Side-chain changes in a minibinder against HypA

The starting design is a 91-residue minibinder of helices and strands, with no reliably predicted position on its target, the hydrogenase maturation factor HypA from Pseudomonadota. All structures and binding effects here are computed, not measured.

Target sequence: MHELTIASSLIELASDHASRNGRGRVTGMHVRLGVMCGIARSLYFCFGPATRGTRCEGAKLHIEEVPLTIFCEHCAEARSPLSLSNLRCPDCGRPSRKVLSGREMELTHIELEDEPPQPAAQARQTLQ

Starting binder: NRQQQLQMLRRLRRQLRRLQRQARRQPTPRVQRQIYMAELAIRVNERLLREGNHDMYVSFNPDVNWVEEEETANGRRRVRIIFTFTLHDSQ

The two are predicted to dock like this:
């Protein structure tokens, strides 16, 4: 639902950081997303268009999806539920509210490349 | 939930004020990066609140923030900025 807001925030962070450090372009963004966020596919679709006109234009988006795991208190073990909408231990069927993984949203690092010396054509490309 | 979002915003704003005081006394690149991360976390949480998304809130890990620089074969510098925002589930 808010993947455009998330994408814009990530792009803003990376672009702002690049400009404040005198760096020219963002070339890569690395994100870890838990499967319960439900936005990985949408983020891939909206990322490219959202970068147009920014220092992130052309950057590669790298998403690592993190699977859902819960801690089953009855079994005293970590379990992988069969459904994202039903957080139950697949072995004993009891629900669990202890989510161990699957809700991450982490921008773990960005890659920047120095701005090349500015001939007029390249400056127009980054500003236009 | 909305209460958790508001609690996180209060915590982040206090942390930002502490970092700003630290930067006035000892302005280091690390403290300045921590200020950036705090400001962005605040902006994202404020946006989520305005849009009525109360299912999550965002924090950052102040201990995971550094810069790696290397020179590429073309003589350009490549910079990797390592930091983590974490989405917290809300109940």
């Amino acid at each position: 639902m808010h993947e455009l807001t998330i994408a814009s925030s990530l792009i803003e962070l990376a672009s702002d950081h690049a400009s404040r450090n005198g760096r020219g372009r963002v070339t890569g963004m690395h994100v870890r997303l838990g499967v319960m966020c439900g936005i990985a596919r949408s983020l891939y679709f909206c990322f490219g268009p959202a970068t147009r006109g920014t220092r992130c234009e052309g950057a590669k988006l790298h998403i690592e999806e993190v699977p859902l795991t819960i801690f089953c208190e009855h079994c005293a073990e970590a379990r992988s539920p069969l459904s994202l909408s039903n957080l139950r231990c697949p072995d004993c069927g009891r629900p669990s509210r202890k989510v161990l993984s699957g809700r991450e949203m982490e921008l773990t690092h960005i890659e920047l490349e120095d701005e090349p010396p500015q001939p007029a054509a390249q400056a127009r490309q980054t500003l236009q | 939930n909305r209460q958790q979002q508001l609690q996180m915003l209060r915590r982040l704003r206090r942390q930002l004020r502490r970092l700003q005081r630290q930067a006035r006394r000892q302005p280091t690149p690390r403290v300045q990066r921590q200020i950036y991360m705090a400001e962005l976390a605040i902006r994202v949480n404020e946006r989520l609140l305005r849009e009525g998304n109360h299912d999550m809130y965002v924090s950052f890990n102040p201990d995971v923030n550094w810069v790696e620089e290397e020179e590429t074969a073309n003589g350009r510098r490549r910079v990797r900025i390592i930091f983590t925002f974490t989405l917290h589930d809300s109940q």

Each round mutates the parent, meaning the best design so far, and is compared with it. Target residues are always identified as HypA's; all others belong to the binder.

Round 1. R47E reverses a charge in the second helix, where the arginine has no assignable partner. The mutation is predicted to impair binding and is dropped. The variant cannot be placed reliably either, so contacts offer no explanation.

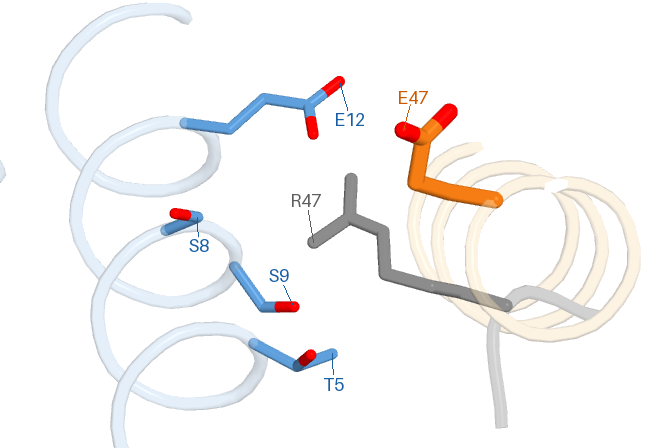
R47E, with the old side chain in gray, the new one in orange, and HypA's T5, S8, S9 and E12 in blue. Each close-up shows one of several predicted models, with close polar atoms joined by dashes; the text counts only contacts that most of the models share.

Round 2. Y36E replaces a tyrosine in the same helix, also without assignable contacts. This is predicted to stabilize the complex greatly, and the variant becomes the parent. The binder now takes a defined position, with E36 against HypA's R20. A negative side chain probably suits that positive neighbor, although no salt bridge appears.

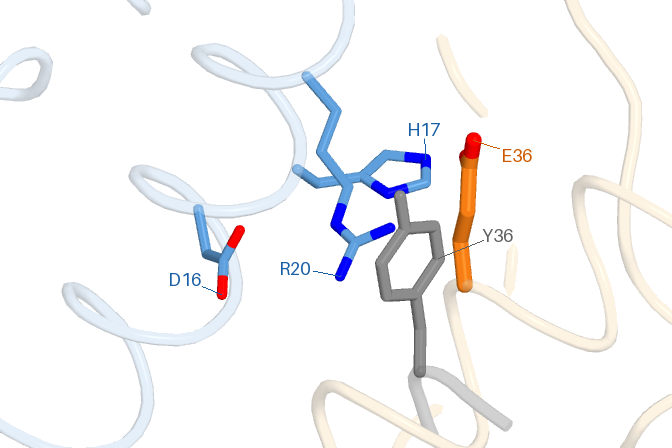
Y36E beside HypA's D16, H17 and R20.

Round 3. R47T removes an arginine that now lies against HypA's E12 and forms a salt bridge with it. Predicted binding is severely impaired, so R47 stays. The variant has no dependable pose, suggesting that the charge pair helps anchor the helix.

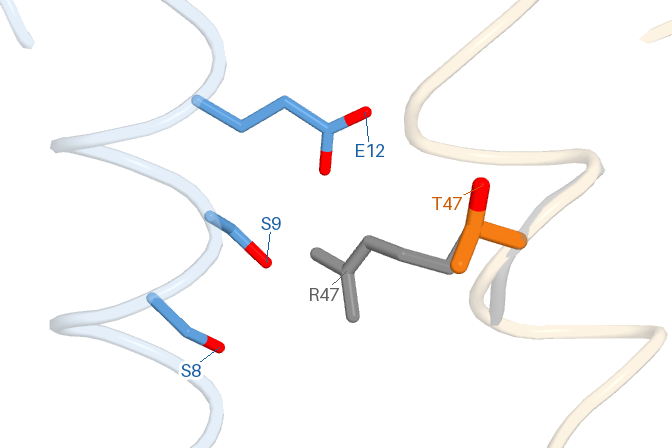
R47T overlaid on the parent's pose, near HypA's S8, S9 and E12.

Round 4. V67N alters a second-strand valine with no steady target contact. The change is predicted to destabilize the complex and is set aside. N67 finds no partner either; elsewhere, N53 gains a hydrogen bond to HypA's T5 while F83 loses touch with HypA's H109. Valine favors strands, so the cost may lie in the binder's own fold.

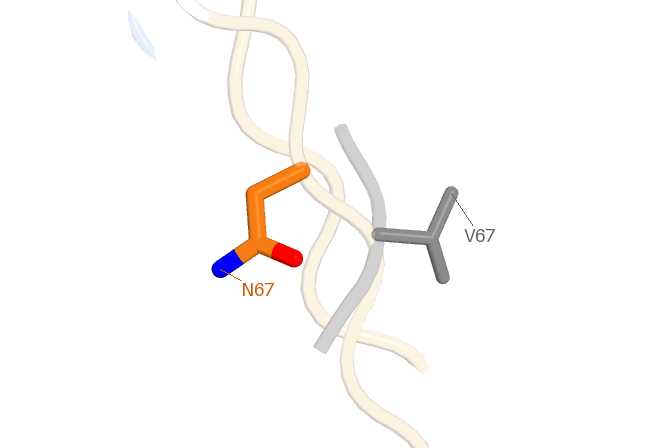
V67N, with the parent overlaid on the variant's pose and no target residue close enough to draw.

Round 5. L87Y changes a fourth-strand leucine that touches HypA's I6, L10 and M105 and shares a backbone hydrogen bond with that methionine. Predicted binding is about the same, and the parent stands. Tyrosine keeps the backbone bond and trades HypA's I6 for contact and a hydrogen bond with its S9, while T84 leaves HypA's E106. These changes may cancel out.

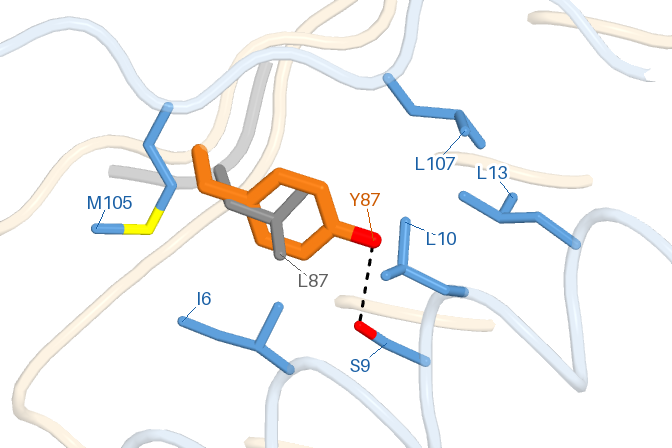
L87Y among HypA's I6, S9, L10 and M105.

Round 6. V58L enlarges a first-strand residue resting on HypA's L13. The complex is predicted to be strongly destabilized, and valine is retained. Leucine reaches the same partner, but L87 loses contact with HypA's L10. The extra bulk may disturb the surrounding fit.

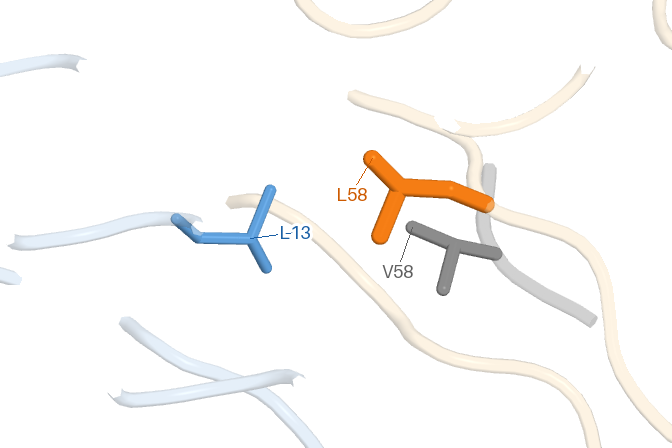
V58L next to HypA's L13.

Round 7. N65Q lengthens a loop residue that has no persistent contact with HypA. It is predicted to impair binding and is not kept. Glutamine makes no lasting contact either, leaving the result unexplained by the interface.

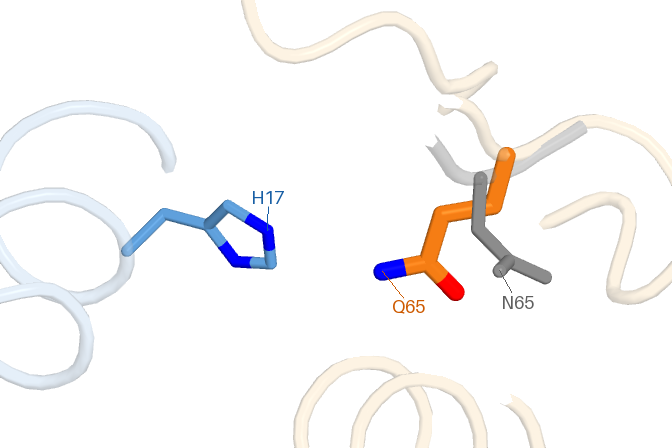
N65Q shown with HypA's H17.

Round 8. V67E puts a charge in place of the second-strand valine, which lacks a steady target partner. A large destabilization of the complex is predicted, and the mutation is discarded. The binder can no longer be placed with confidence. With both polar replacements faring poorly, this valine plausibly supports the binder's structure.

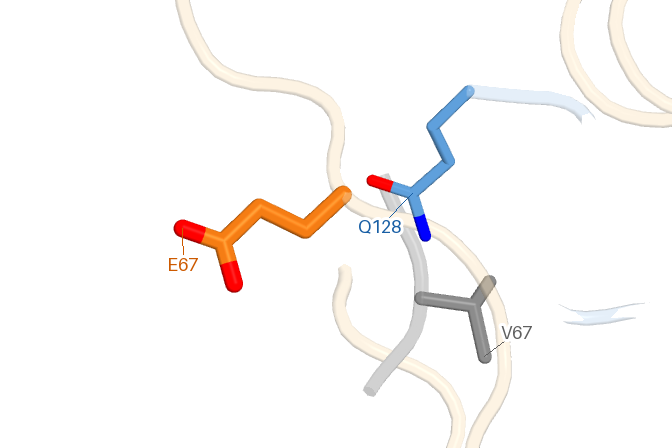
V67E overlaid on the parent's pose, with HypA's Q128.

Round 9. E36L+R80Q changes the glutamate beside HypA's R20 and a third-strand arginine that touches HypA's H109 and forms a salt bridge with its E111. Together they are predicted to impair binding sharply, and neither is kept. L36 and Q80 still touch HypA's R20 and H109, respectively, but the bridge is gone and the binder shifts. The backbone bond of R77 moves from HypA's D114 to its L112, and that of V79 from HypA's L112 to its I110. Losing charges may let the strand slip, though neither mutation can be singled out.

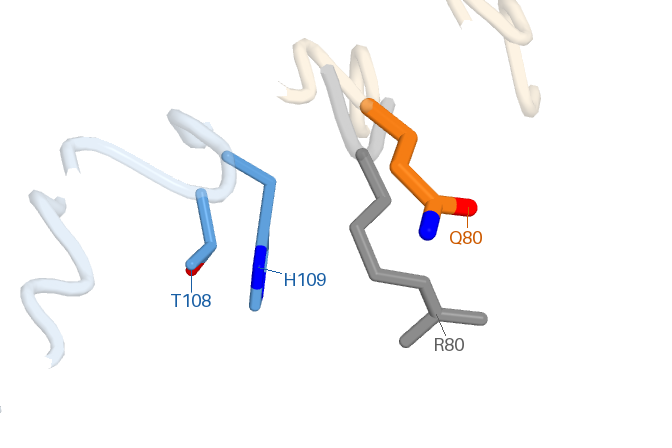
R80Q near HypA's T108 and H109, with the parent overlaid on the variant's pose.

Round 10. R78E reverses the charge of a third-strand arginine that forms a salt bridge with HypA's E113. This is predicted to destabilize the complex substantially, so R78 remains. E78 instead touches and hydrogen-bonds to HypA's H109, but sits close to its E111. Exchanging attraction for repulsion is the likely cost.

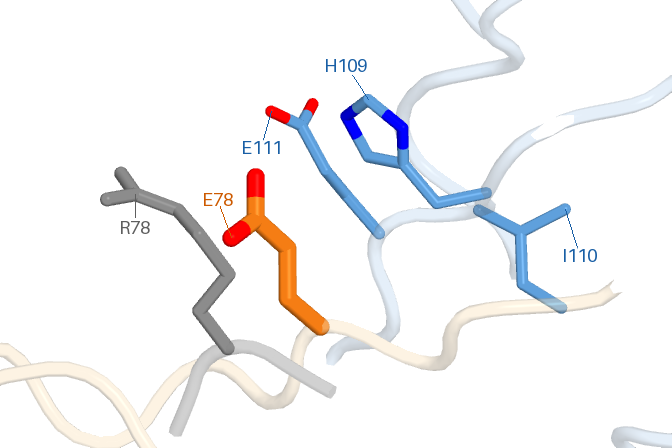
R78E near HypA's H109, I110 and E111, with the parent overlaid on the variant's pose.

Round 11. E36L+I81V replaces the glutamate against HypA's R20 and trims a third-strand isoleucine that touches HypA's H17, I110 and L112, with a backbone bond to its I110. The pair is predicted to impair binding heavily and is dropped. No reliable pose remains. Lost charge attraction or reduced hydrophobic contact could be responsible, but neither mutation is tested alone.

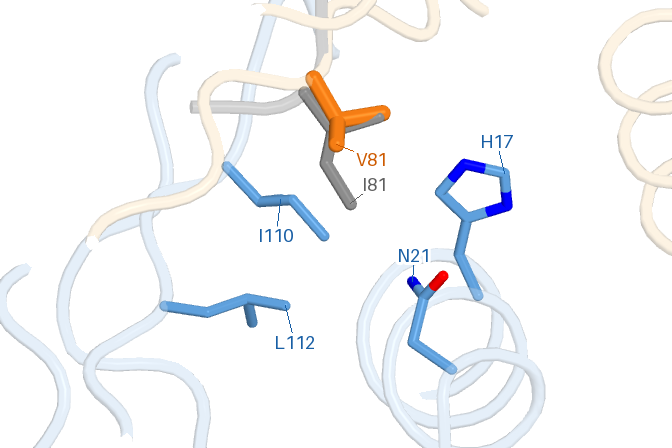
I81V overlaid on the parent's pose, among HypA's H17, N21, I110 and L112.

Round 12. L40I reshapes a second-helix leucine lying against HypA's L13, D16 and H17. Predicted binding improves greatly, making this the new parent. Isoleucine keeps those neighbors and also reaches HypA's R20, as does E39. N53 gains a hydrogen bond to HypA's T5, and R76 meets its P116. Branching closer to the backbone may let the two helices sit together more snugly.

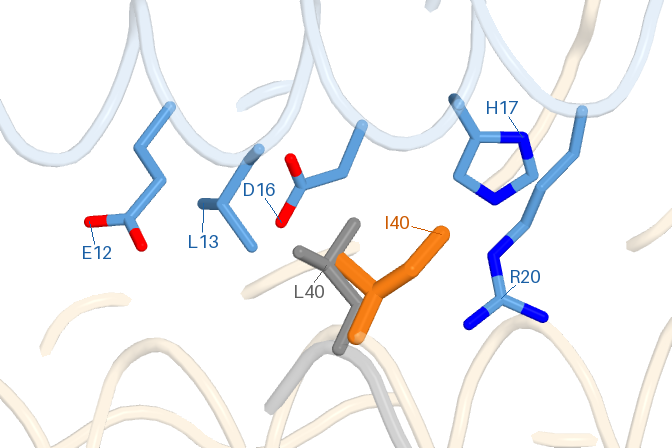
L40I facing HypA's L13, D16, H17 and R20.

Round 13. F85I removes a fourth-strand ring that touches HypA's L13 and H17, at a residue whose backbone bonds to HypA's L107. The swap is predicted to destabilize the complex severely and is rejected. I85 loses the histidine contact while keeping the others, and V58, R76 and V79 also lose contacts. An aromatic ring seems necessary to span this surface.

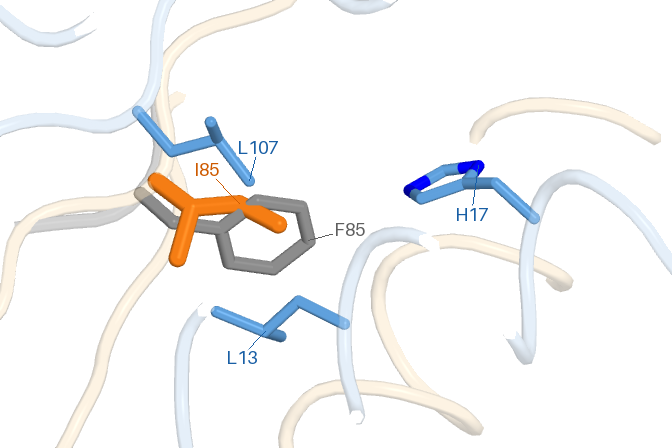
F85I with HypA's L13, H17 and L107.

Round 14. V31I+L49R changes second-helix residues that have no steady target contacts. Predicted binding is essentially unchanged, and the parent is retained. Neither new side chain engages HypA. Contacts from N53, R76 and I81 to HypA's T5, P116 and N21, respectively, disappear, suggesting that these particular interactions matter little.

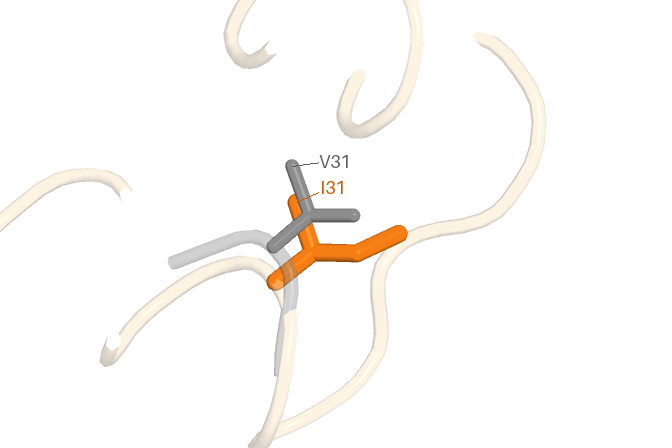
V31I, with no target residue close enough to draw.

Round 15. R77S shortens a third-strand residue whose backbone hydrogen-bonds to that of HypA's D114. The predicted effect on binding is neutral, so the parent stays. Serine preserves the bond and touches the same aspartate. E69 gains a salt bridge to HypA's R23, while N53 and V79 lose contacts. The backbone probably matters more here than the side chain.

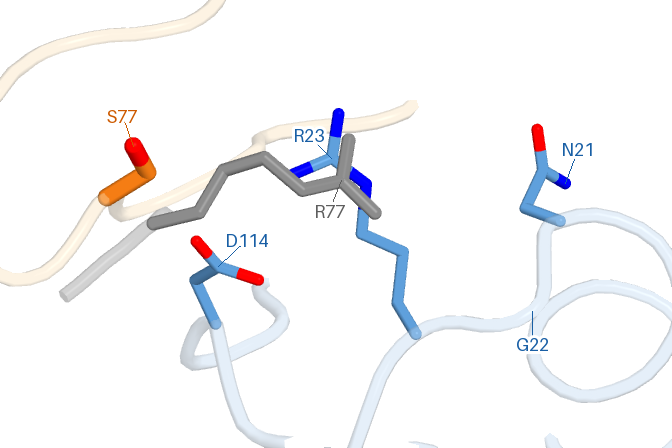
R77S near HypA's N21, R23 and D114.

Round 16. R47N substitutes a neutral amide for the arginine paired with HypA's E12. Binding is predicted to be greatly impaired, and arginine is kept. Asparagine still touches that glutamate and hydrogen-bonds to it, while I81 loses HypA's N21. As with threonine, a short polar group appears unable to replace the salt bridge.

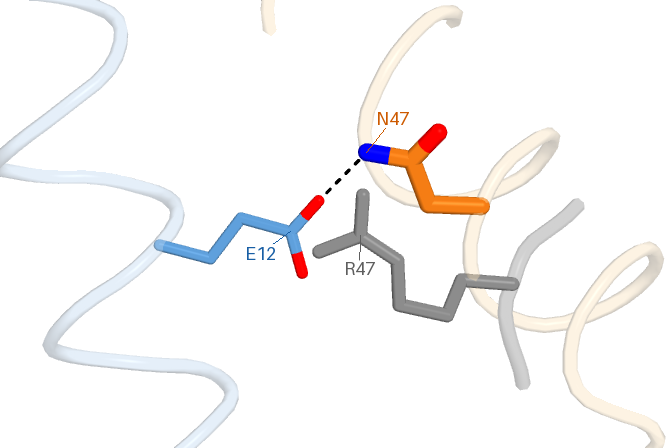
R47N opposite HypA's E12.

Round 17. L87I rearranges the leucine that contacts HypA's I6, L10 and M105. The complex is predicted to be about as stable as before, and the mutation is not carried forward. Isoleucine gives up HypA's I6 but keeps the other neighbors and the backbone bond. Together with the tyrosine result, this suggests a site tolerant of different hydrophobic shapes.

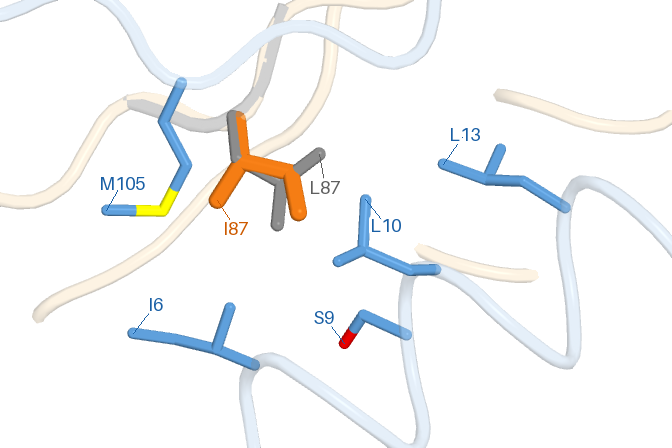
L87I among HypA's I6, L10 and M105.

Round 18. R76K exchanges one positive residue for another in the third strand, where arginine leans on HypA's P116. Predicted binding holds steady, leaving the parent in place. Lysine rests against HypA's E113 instead, perhaps an even trade.

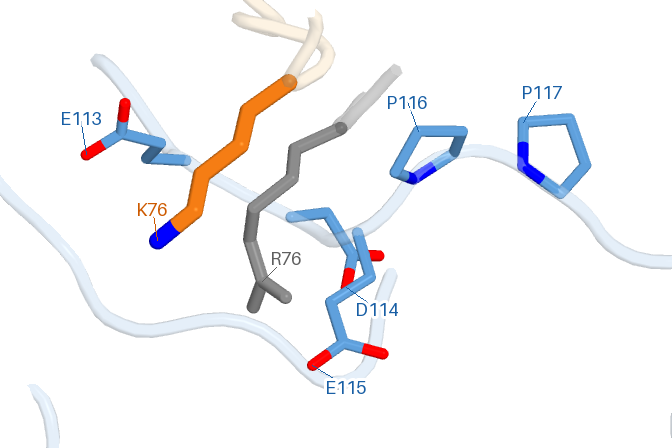
R76K alongside HypA's E113, D114 and P116.

Round 19. E36D+F85Y shortens the acid beside HypA's R20 and adds a hydroxyl to the ring against HypA's L13 and H17. The combination is predicted to improve binding and becomes the parent. D36 forms a salt bridge with the arginine, while Y85 keeps the ring's contacts and adds a hydrogen bond to the histidine. N53 now touches HypA's T5 without a hydrogen bond, and T86 leaves its E106. Either new polar interaction could explain the gain; their effects are not separated.

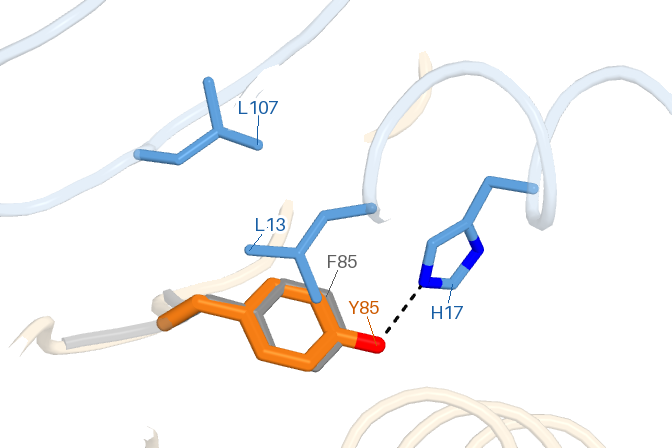
F85Y with HypA's L13, H17 and L107.

The best design overall comes from round 19. It differs from the start by Y36D+L40I+F85Y, has a confidently modelled interface, and is predicted to bind far better.

Final binder: NRQQQLQMLRRLRRQLRRLQRQARRQPTPRVQRQIDMAEIAIRVNERLLREGNHDMYVSFNPDVNWVEEEETANGRRRVRIIFTYTLHDSQ

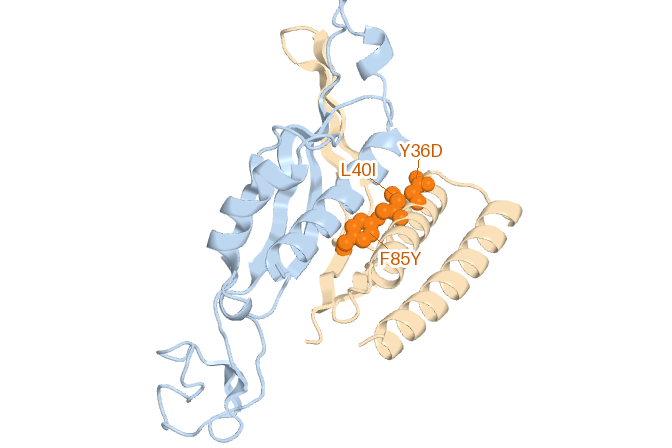
The final complex, with HypA in pale blue, the binder in pale orange, and side chains that differ from the start as orange spheres.

The predictions favor a binder that sets a helix against HypA's N-terminal helix and pairs its backbone with the stretch from HypA's M105 to its D114. On the binder's helix, they favor an acid at position 36 for HypA's R20, isoleucine at 40 over its L13 and H17, and arginine at 47 for its E12. E39 and R43 add salt bridges to HypA's R20 and D16 in the final model, though neither is varied.

Along the strands, the modelled interface relies on an aromatic ring at 85, a compact valine at 58, and hydrophobic contacts from I81 and F83. Positive side chains at 78 and 80 complement HypA's E113 and E111. Positions 76, 77 and 87 tolerate the replacements tried.

The predictions argue against neutralizing position 47, placing an acid at 78, enlarging 58 or removing the ring at 85. They also discourage changes that shift the strand pairing, and polar replacements for V67, even though it makes no steady contact with HypA.